Substitutions in a nanobody against a DUF397 protein

The target is a DUF397 domain-containing protein from Actinomycetes.

Target sequence: MRENVEFECGRSGEWRVSSFCQPGSCVEVKITPAGVLVRDSKVDAGPVLVFTDEEWIVFIAGVRAGEFDIG

Starting nanobody, numbered sequentially along the chain: QVQLVESGGGSVQAGGSLRLSCAASGTISSDYLVGWFRQAPGKEREGVAALLESVGLTYYADSVKGRFTVSLDNAKNTVYLQMNSLKPEDTALYYCAATNSRFFDPTDESSYDYWGQGTQVTVSA

Predicted structure:
């Protein structure tokens, strides 16, 4: 898994997608010092959700624990 | 609530510059999504630029990229639109808009809760 590399690359405030994602159909994430943005990769300037660092940290902990696994 | 009042519109020749100001009565912080819309005669209102400064989110319509810059001065509670290299096609009534929602589409006017009454920009050939 290359999850740690993705977080290091995302600290500069760029929109990023998972290296596992198929082109054109991804969750895009922008990590900034003041918060985390999430949007759909299929739309250049579409709807955006904004989360605090604390909300995102807890969400990622749940992801790592398998709480959101499909299946 | 937040009230917005635009100023700085006027007439200018093509190639010129104008800076629009949008004074807010009430708190607009770097956590607000702020934006500019415009409506030319006989056309629908369209999004021009948007900024959520706290997270570095910007949007510019393709027709204005590289020419317009949106900014926010927290200390003055004022949103700006710097318009350079103006073209006759930029002639429109320009509106300032804002929201503190954490879910929005920066191009969709329905995402914005607070609106000014507009300032006219006229660009002559």
């Amino acid at each position: 898994m290359r999850e740690n590399v993705e977080f290091e690359c995302g600290r500069s405030g760029e929109w990023r997608v998972s290296s596992f994602c198929q082109p054109g159909s991804c969750v895009e994430v922008k990590i900034t010092p003041a918060g985390v943005l999430v949007r759909d990769s299929k739309v250049d300037a579409g709807p955006v959700l904004v989360f605090t660092d604390e909300e995102w940290i807890v969400f990622i902990a749940g992801v790592r624990a398998g709480e959101f696994d499909i299946g | 609530q937040v009230q917005l009042v635009e100023s700085g519109g006027g007439s200018v020749q093509a190639g010129g510059s104008l800076r629009l100001s949008c004074a807010a009565s009430g708190t607009i912080s770097s956590d607000y999504l702020v934006g500019w819309f415009r409506q030319a005669p006989g056309k629908e209102r369209e999004g021009v630029a948007a900024l959520l400064e706290s997270v570095g989110l910007t949007y510019y319509a393709d027709s204005v990229k590289g020419r317009f810059t949106v900014s926010l001065d927290n200390a003055k509670n004022t949103v700006y639109l710097q318009m350079n290299s103006l073209k006759p096609e930029d002639t429109a009534l320009y509106y300032c808009a804002a929201t503190n929602s954490r879910f929005f589409d920066p191009t969709d006017e329905s995402s914005y809760d607070y609106w000014g009454q507009g300032t006219q920009v006229t660009v002559s050939a």

All structures and effects on binding here are computed predictions, and none has been measured.

1. Which is predicted to bind more tightly, the G56L candidate or the starting design, our first incumbent? Result: The incumbent. The substitution puts a branched, nonpolar side chain in place of a flexible CDR2 glycine. Neither design can be placed reliably on the target, so contacts offer no explanation.

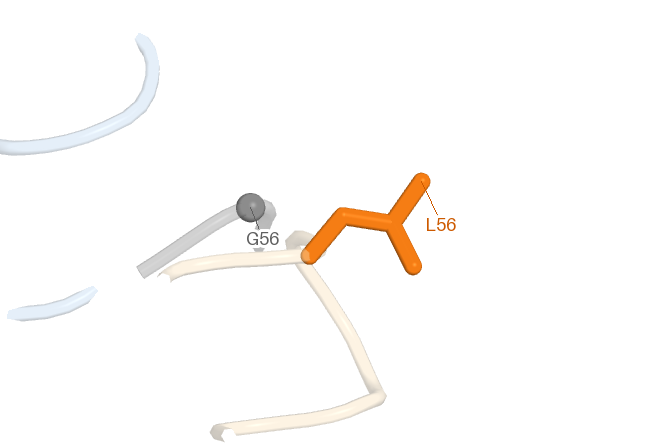
G56L, with the old binder laid onto the new pose and no target residue near enough to draw; close-ups show old side chains in gray, new ones in orange and target residues in blue. Only one of the repeated predictions is pictured each time, with dashes for its possible hydrogen bonds; some don't hold up in repeat predictions, and the text doesn't count them.

2. Does F104Y strengthen, weaken or preserve predicted binding? Result: It weakens it, and the starting design stays. Tyrosine adds a hydroxyl to this CDR3 ring, but the binding mode is uncertain with either residue, leaving the cause unknown.

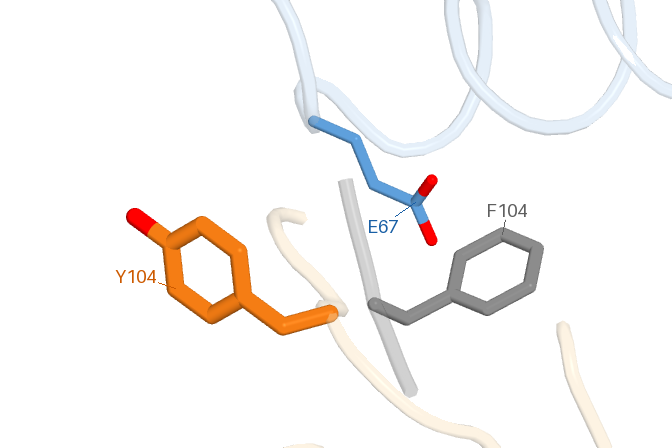
F104Y near target Glu67, with the old binder laid onto the new pose.

3. Does the L52I candidate gain or lose predicted affinity? Result: It loses affinity and is dropped. Isoleucine moves the branch of this CDR2 side chain closer to the backbone. Again there is no dependable complex to interpret.

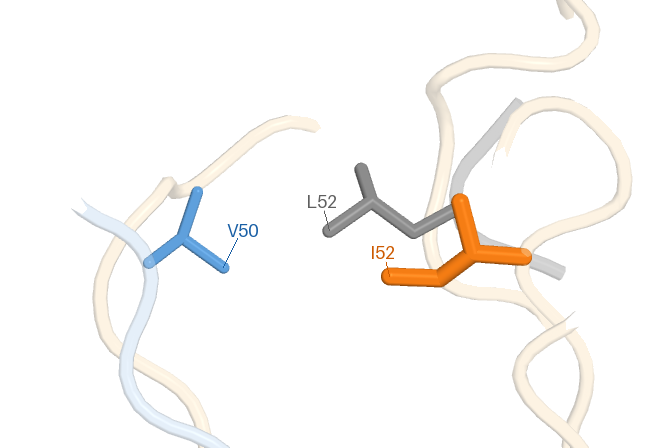
L52I beside target Val50.

4. True or false: with V55F, the binder is expected to bind less well than the incumbent. Result: False; it is expected to bind better, and becomes the incumbent. A credible complex appears, with Phe55 of CDR2 lying against target Thr32, Ala34, Gly35, Leu37 and Val50. The broad ring probably covers this largely nonpolar patch in a way the shorter valine cannot.

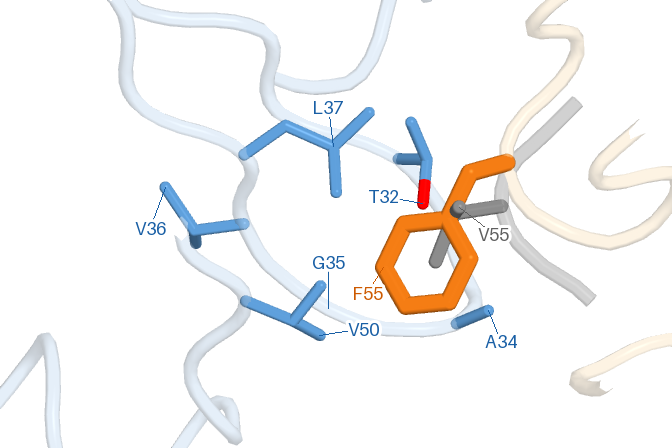
V55F with target Thr32, Ala34, Gly35, Val36, Leu37 and Val50.

5. Is R102K harmful or helpful to the modelled complex? Result: Harmful, so arginine stays. In CDR3, Arg102 pairs backbone to backbone with target Val50, makes a further hydrogen bond to that residue's backbone, and forms a salt bridge with Glu55 in a target helix. Lysine keeps the pairing and rests against Val50, but loses the other two bonds. Positive charge alone seems insufficient; arginine's forked guanidinium group can serve several partners at once.

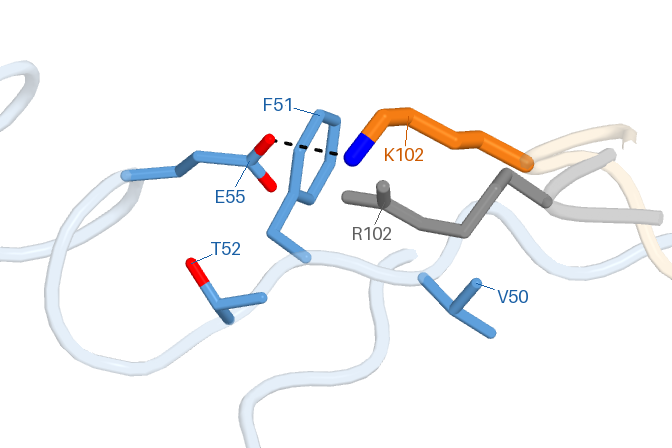
R102K with target Val50, Phe51, Thr52 and Glu55.

6. Should the F55Y + R102L candidate be expected to bind worse than the incumbent? Result: Yes, far worse, and it is discarded. The complex is no longer well defined. Tyr55 brings a hydroxyl to the ring that lay against target Leu37 and Val50, while Leu102 cannot form a salt bridge with target Glu55. Either change, or both, could be responsible.

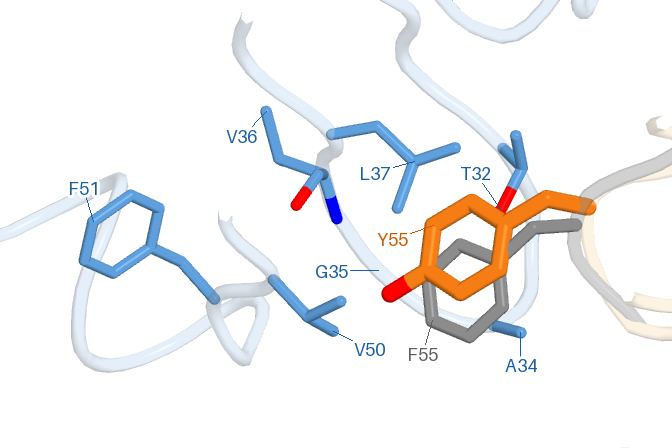
F55Y, laid onto the earlier design's pose, with target residues including Ala34, Gly35, Leu37 and Val50.

7. Compare the G56T + F104Y candidate with the incumbent: which is predicted to bind more tightly? Result: The incumbent, by a wide margin. Binder Gly56 had only grazed target Lys30, while Phe104 paired its backbone with target Val48 and lay against Val48 and Val50. The candidate has no reliable placement. Threonine may restrict the CDR2 backbone, but its effect cannot be separated from the tyrosine's.

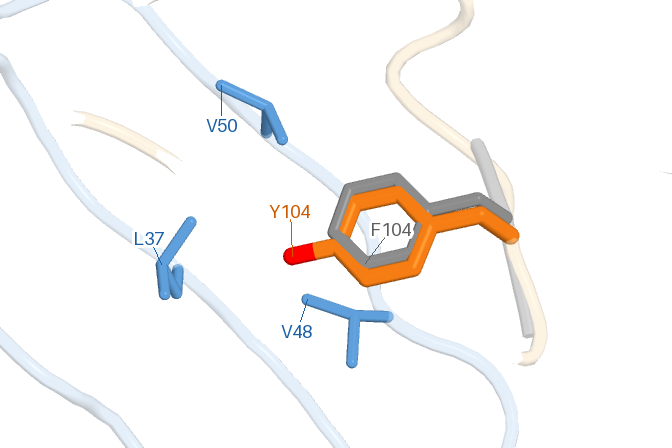
F104Y, laid onto the earlier design's pose, with target Leu37, Val48 and Val50.

8. What is the best estimate for F55V + F103H: stronger, weaker or unchanged binding? Result: Much weaker, by this estimate, so neither is kept. The binder gives up the ring at 55 and trades Phe103, which lay against target Pro47 and Leu49, for a more polar histidine. The binding mode becomes uncertain, as it was with Val55 at the start, so histidine's own effect is unknown.

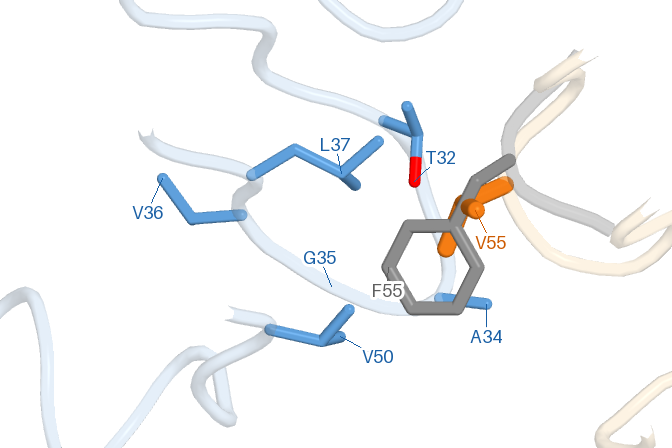
F55V with target Thr32, Ala34, Gly35, Val36, Leu37 and Val50.

9. Is the L52E candidate predicted to gain or lose affinity? Result: It loses a great deal and is dropped. Binder Leu52 only brushes target Leu37, yet with glutamate the model finds no convincing complex. So light a contact hardly explains this; a charge beside a nonpolar surface may be costly, or leucine may help shape CDR2.

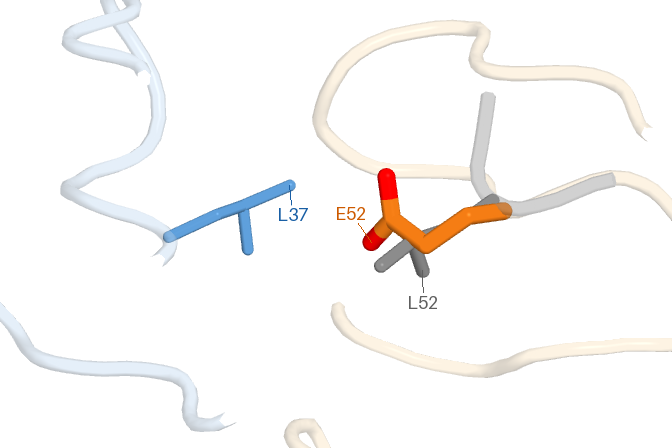
L52E, laid onto the earlier design's pose, beside target Leu37.

10. True or false: P106W lowers predicted affinity relative to the incumbent. Result: False; it raises it, and this candidate takes over. Pro106 in CDR3 lightly touches target Ala45 and Gly46, and tryptophan just skims Ala45, so direct contact does not explain the gain. Elsewhere, binder Leu57 leaves target Val48 for Trp15 and Lys30, and binder Asp105 loses contact with target Gly46. The benefit may come from a shift in how the loops sit.

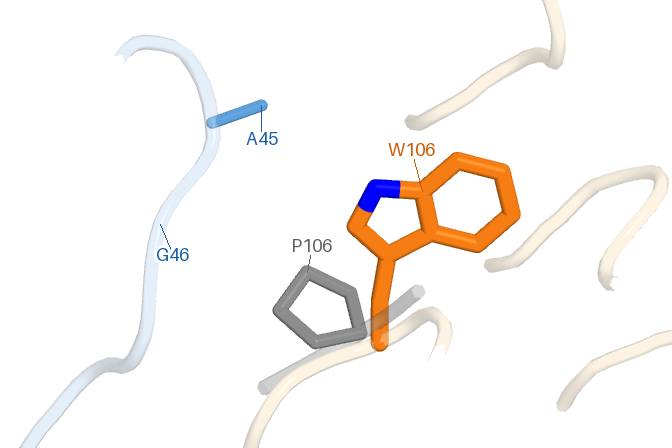
P106W with target Ala45 and Gly46.

11. Does the prediction make F104V harmful or helpful to the complex? Result: Very harmful, and it is rejected. Binder Phe104 lay against target Val48 and Val50 and paired its backbone with Val48; with valine, no trustworthy arrangement remains. Valine has the same backbone bonding groups, which suggests that the pairing needs support from a larger side chain.

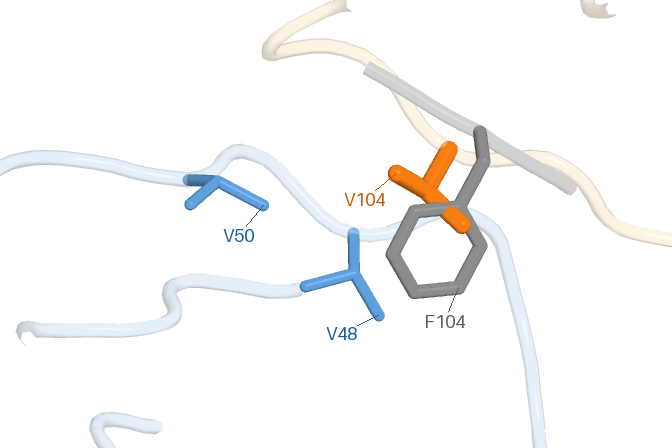
F104V with target Val48 and Val50.

12. Is the L57Y candidate expected to bind worse than the incumbent? Result: Yes, far worse, so the incumbent stands. Leu57 in CDR2 fits against target Trp15, Lys30 and Leu37, whereas the tyrosine version cannot be positioned with confidence. A large, rigid ring may not fit among those three side chains.

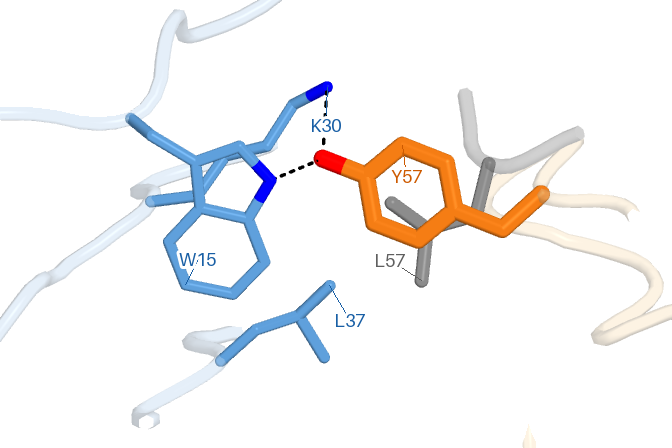
L57Y with target Trp15, Lys30 and Leu37.

13. Which should bind more tightly in the model, the F55V + D105S candidate or the incumbent? Result: The incumbent, by far. Binder Phe55 had covered target Ala34, Gly35, Leu37 and Val50, and Asp105 had rested against target Pro47. With both side chains shortened, the complex is unresolved. Every design with Val55 has shared that problem, so little can be concluded about serine.

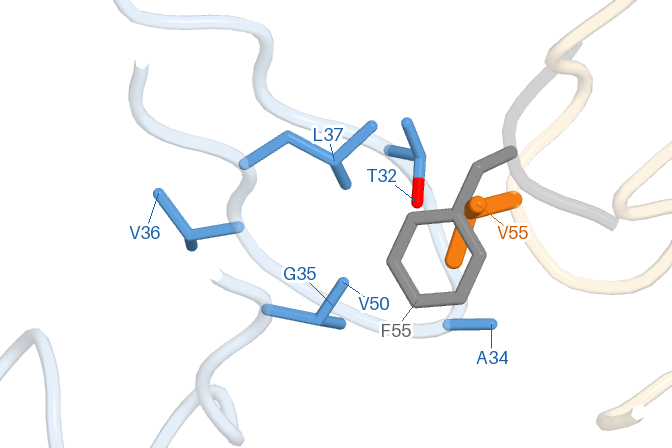
F55V with target Thr32, Ala34, Gly35, Val36, Leu37 and Val50.

14. Is L57I estimated to strengthen, weaken or preserve binding? Result: It weakens it and is not kept. Binder Ile57 meets the same target residues as leucine: Trp15, Lys30 and Leu37. The contacts therefore do not explain the loss, though branching nearer the backbone might give a poorer fit.

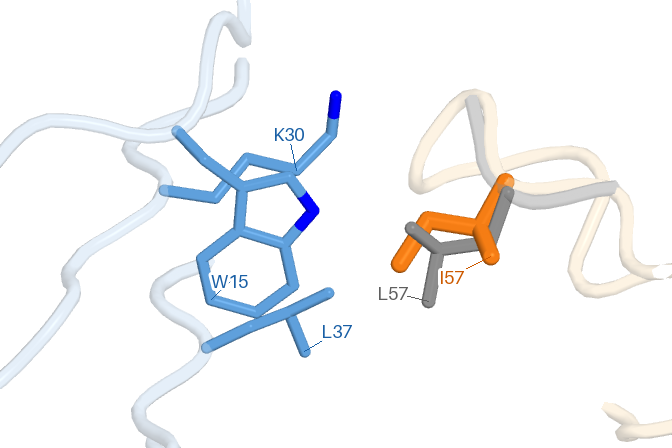
L57I with target Trp15, Lys30 and Leu37.

15. Does the F103Y candidate gain or lose predicted affinity? Result: Neither; it is about the same, and the incumbent stays. Both rings at this CDR3 position lie against target Pro47 and Leu49. The ring appears to do the work, with the hydroxyl tolerated but adding no detected bond.

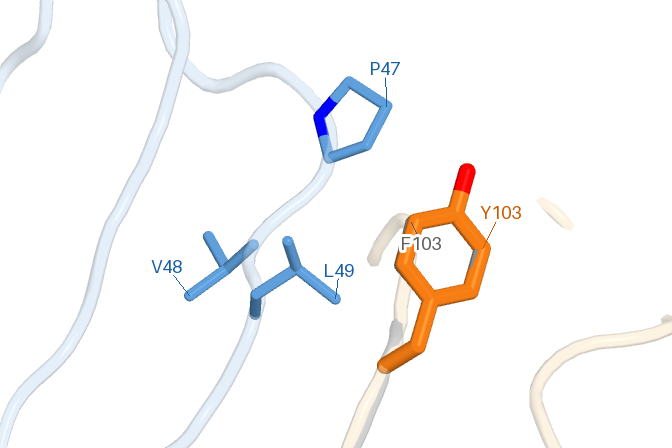
F103Y with target Pro47, Val48 and Leu49.

16. True or false: with L57E + F104Y, the binder is predicted to bind less well than the incumbent. Result: False; it is predicted to bind better, and both substitutions are carried forward. Binder Glu57 still lies against target Trp15 and Leu37, but now hydrogen-bonds to Trp15 and forms a salt bridge with Lys30, which leucine merely touched. Binder Phe55 and Gly56 also gain backbone hydrogen bonds to that lysine. Tyr104 keeps phenylalanine's contacts with target Val48 and Val50. The new bonds point to glutamate, whose carboxylate suits an amine and an indole NH, but neither substitution is tested alone on this incumbent.

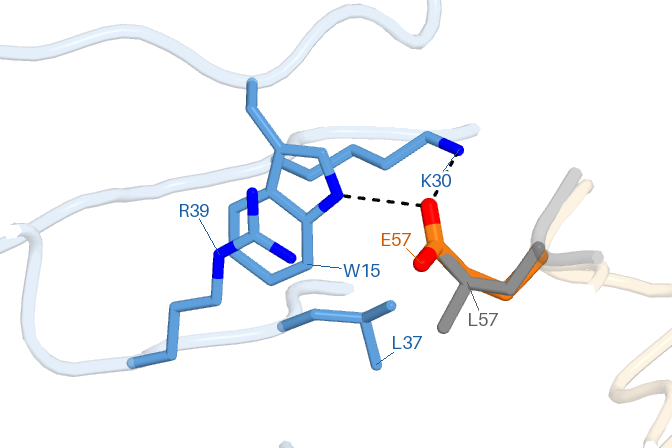
L57E with target Trp15, Lys30, Leu37 and Arg39.

17. Is S29N + R102H predicted to harm or help the complex? Result: It harms it greatly and is discarded. Binder position 29, in CDR1, makes no consistent contact with either residue. His102 keeps the backbone pairing with target Val50 but loses the additional hydrogen bond and the salt bridge to target Glu55. CDR2 loses its backbone bonds to target Lys30, despite some new packing against Lys30, Thr32 and Leu37. The shorter, mostly neutral histidine is the likelier cause, though it is not isolated.

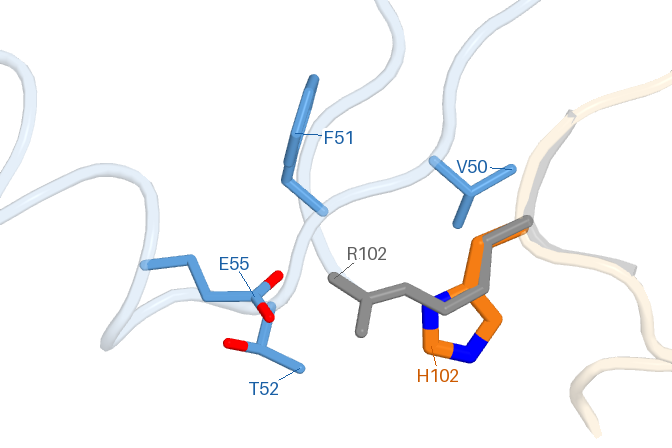
R102H with target Val50, Phe51, Thr52 and Glu55.

18. Should we expect the F103I candidate to bind worse than the incumbent? Result: Yes, worse, so phenylalanine stays. Isoleucine still reaches target Pro47 and Leu49, but binder Tyr59 loses contact with target Ala45, and binder Asp105 with Pro47. A flat ring, whether phenylalanine or tyrosine, may seat the binder better against this target loop.

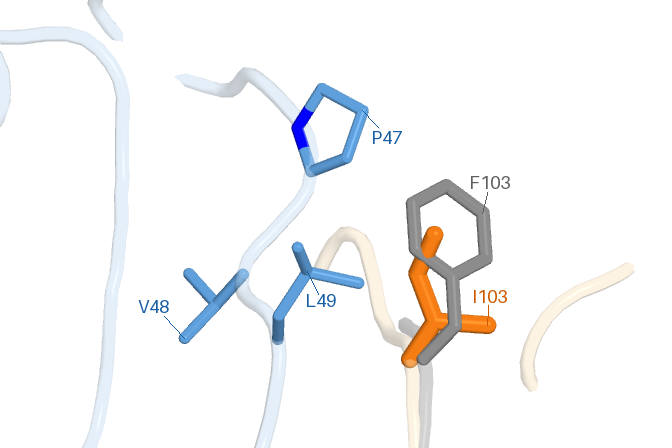
F103I with target Pro47, Val48 and Leu49.

19. Compare the S110E candidate with the incumbent: which has the tighter predicted binding? Result: Neither; they look equivalent, and the incumbent is retained. This CDR3 position has no lasting contact with the target as serine or glutamate, which probably explains why the added charge matters little.

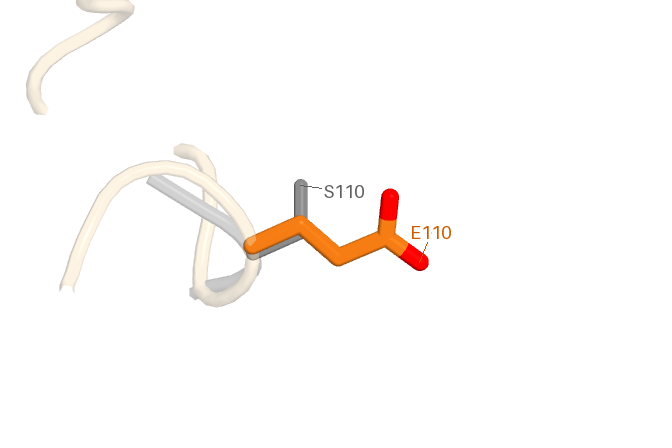
S110E, with no target residue near enough to draw.

The best design overall is candidate 16, carrying V55F + L57E + F104Y + P106W. It is predicted to bind far better than the starting nanobody, with moderate confidence in the interface.

Final sequence: QVQLVESGGGSVQAGGSLRLSCAASGTISSDYLVGWFRQAPGKEREGVAALLESFGETYYADSVKGRFTVSLDNAKNTVYLQMNSLKPEDTALYYCAATNSRFYDWTDESSYDYWGQGTQVTVSA

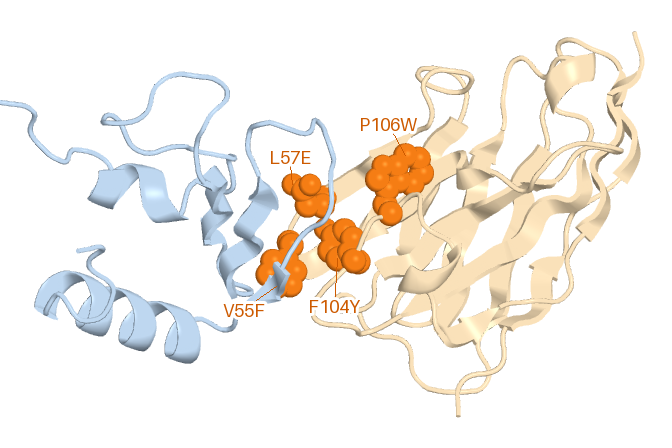
The final complex, with the target in pale blue, the binder in pale orange and the side chains that differ from the start as orange spheres.

The predictions favor a binder that engages this target through CDR2 and CDR3. In CDR2, they favor phenylalanine at 55, covering the target surface from Ala34 to Leu37 along with Val50. Glutamate at 57, adopted together with Tyr104, complements target Trp15 and Lys30. Glycine at 56 lends its backbone to the same lysine, and leucine is preferred at 52 despite little contact.

In CDR3, they favor arginine at 102, bonding to both target Val50 and Glu55, followed by two aromatic residues: phenylalanine or tyrosine at 103 against target Pro47 and Leu49, and a ring at 104 against target Val48 and Val50. The backbones of 102 and 104 pair with the target chain. Tyr104 belongs to the best design but fares poorly in other settings, while Trp106 seems to help indirectly.

The predictions argue against valine at binder positions 55 or 104, replacing Arg102 even with lysine, leucine at 56, glutamate or isoleucine at 52, tyrosine or isoleucine at 57, and isoleucine at 103.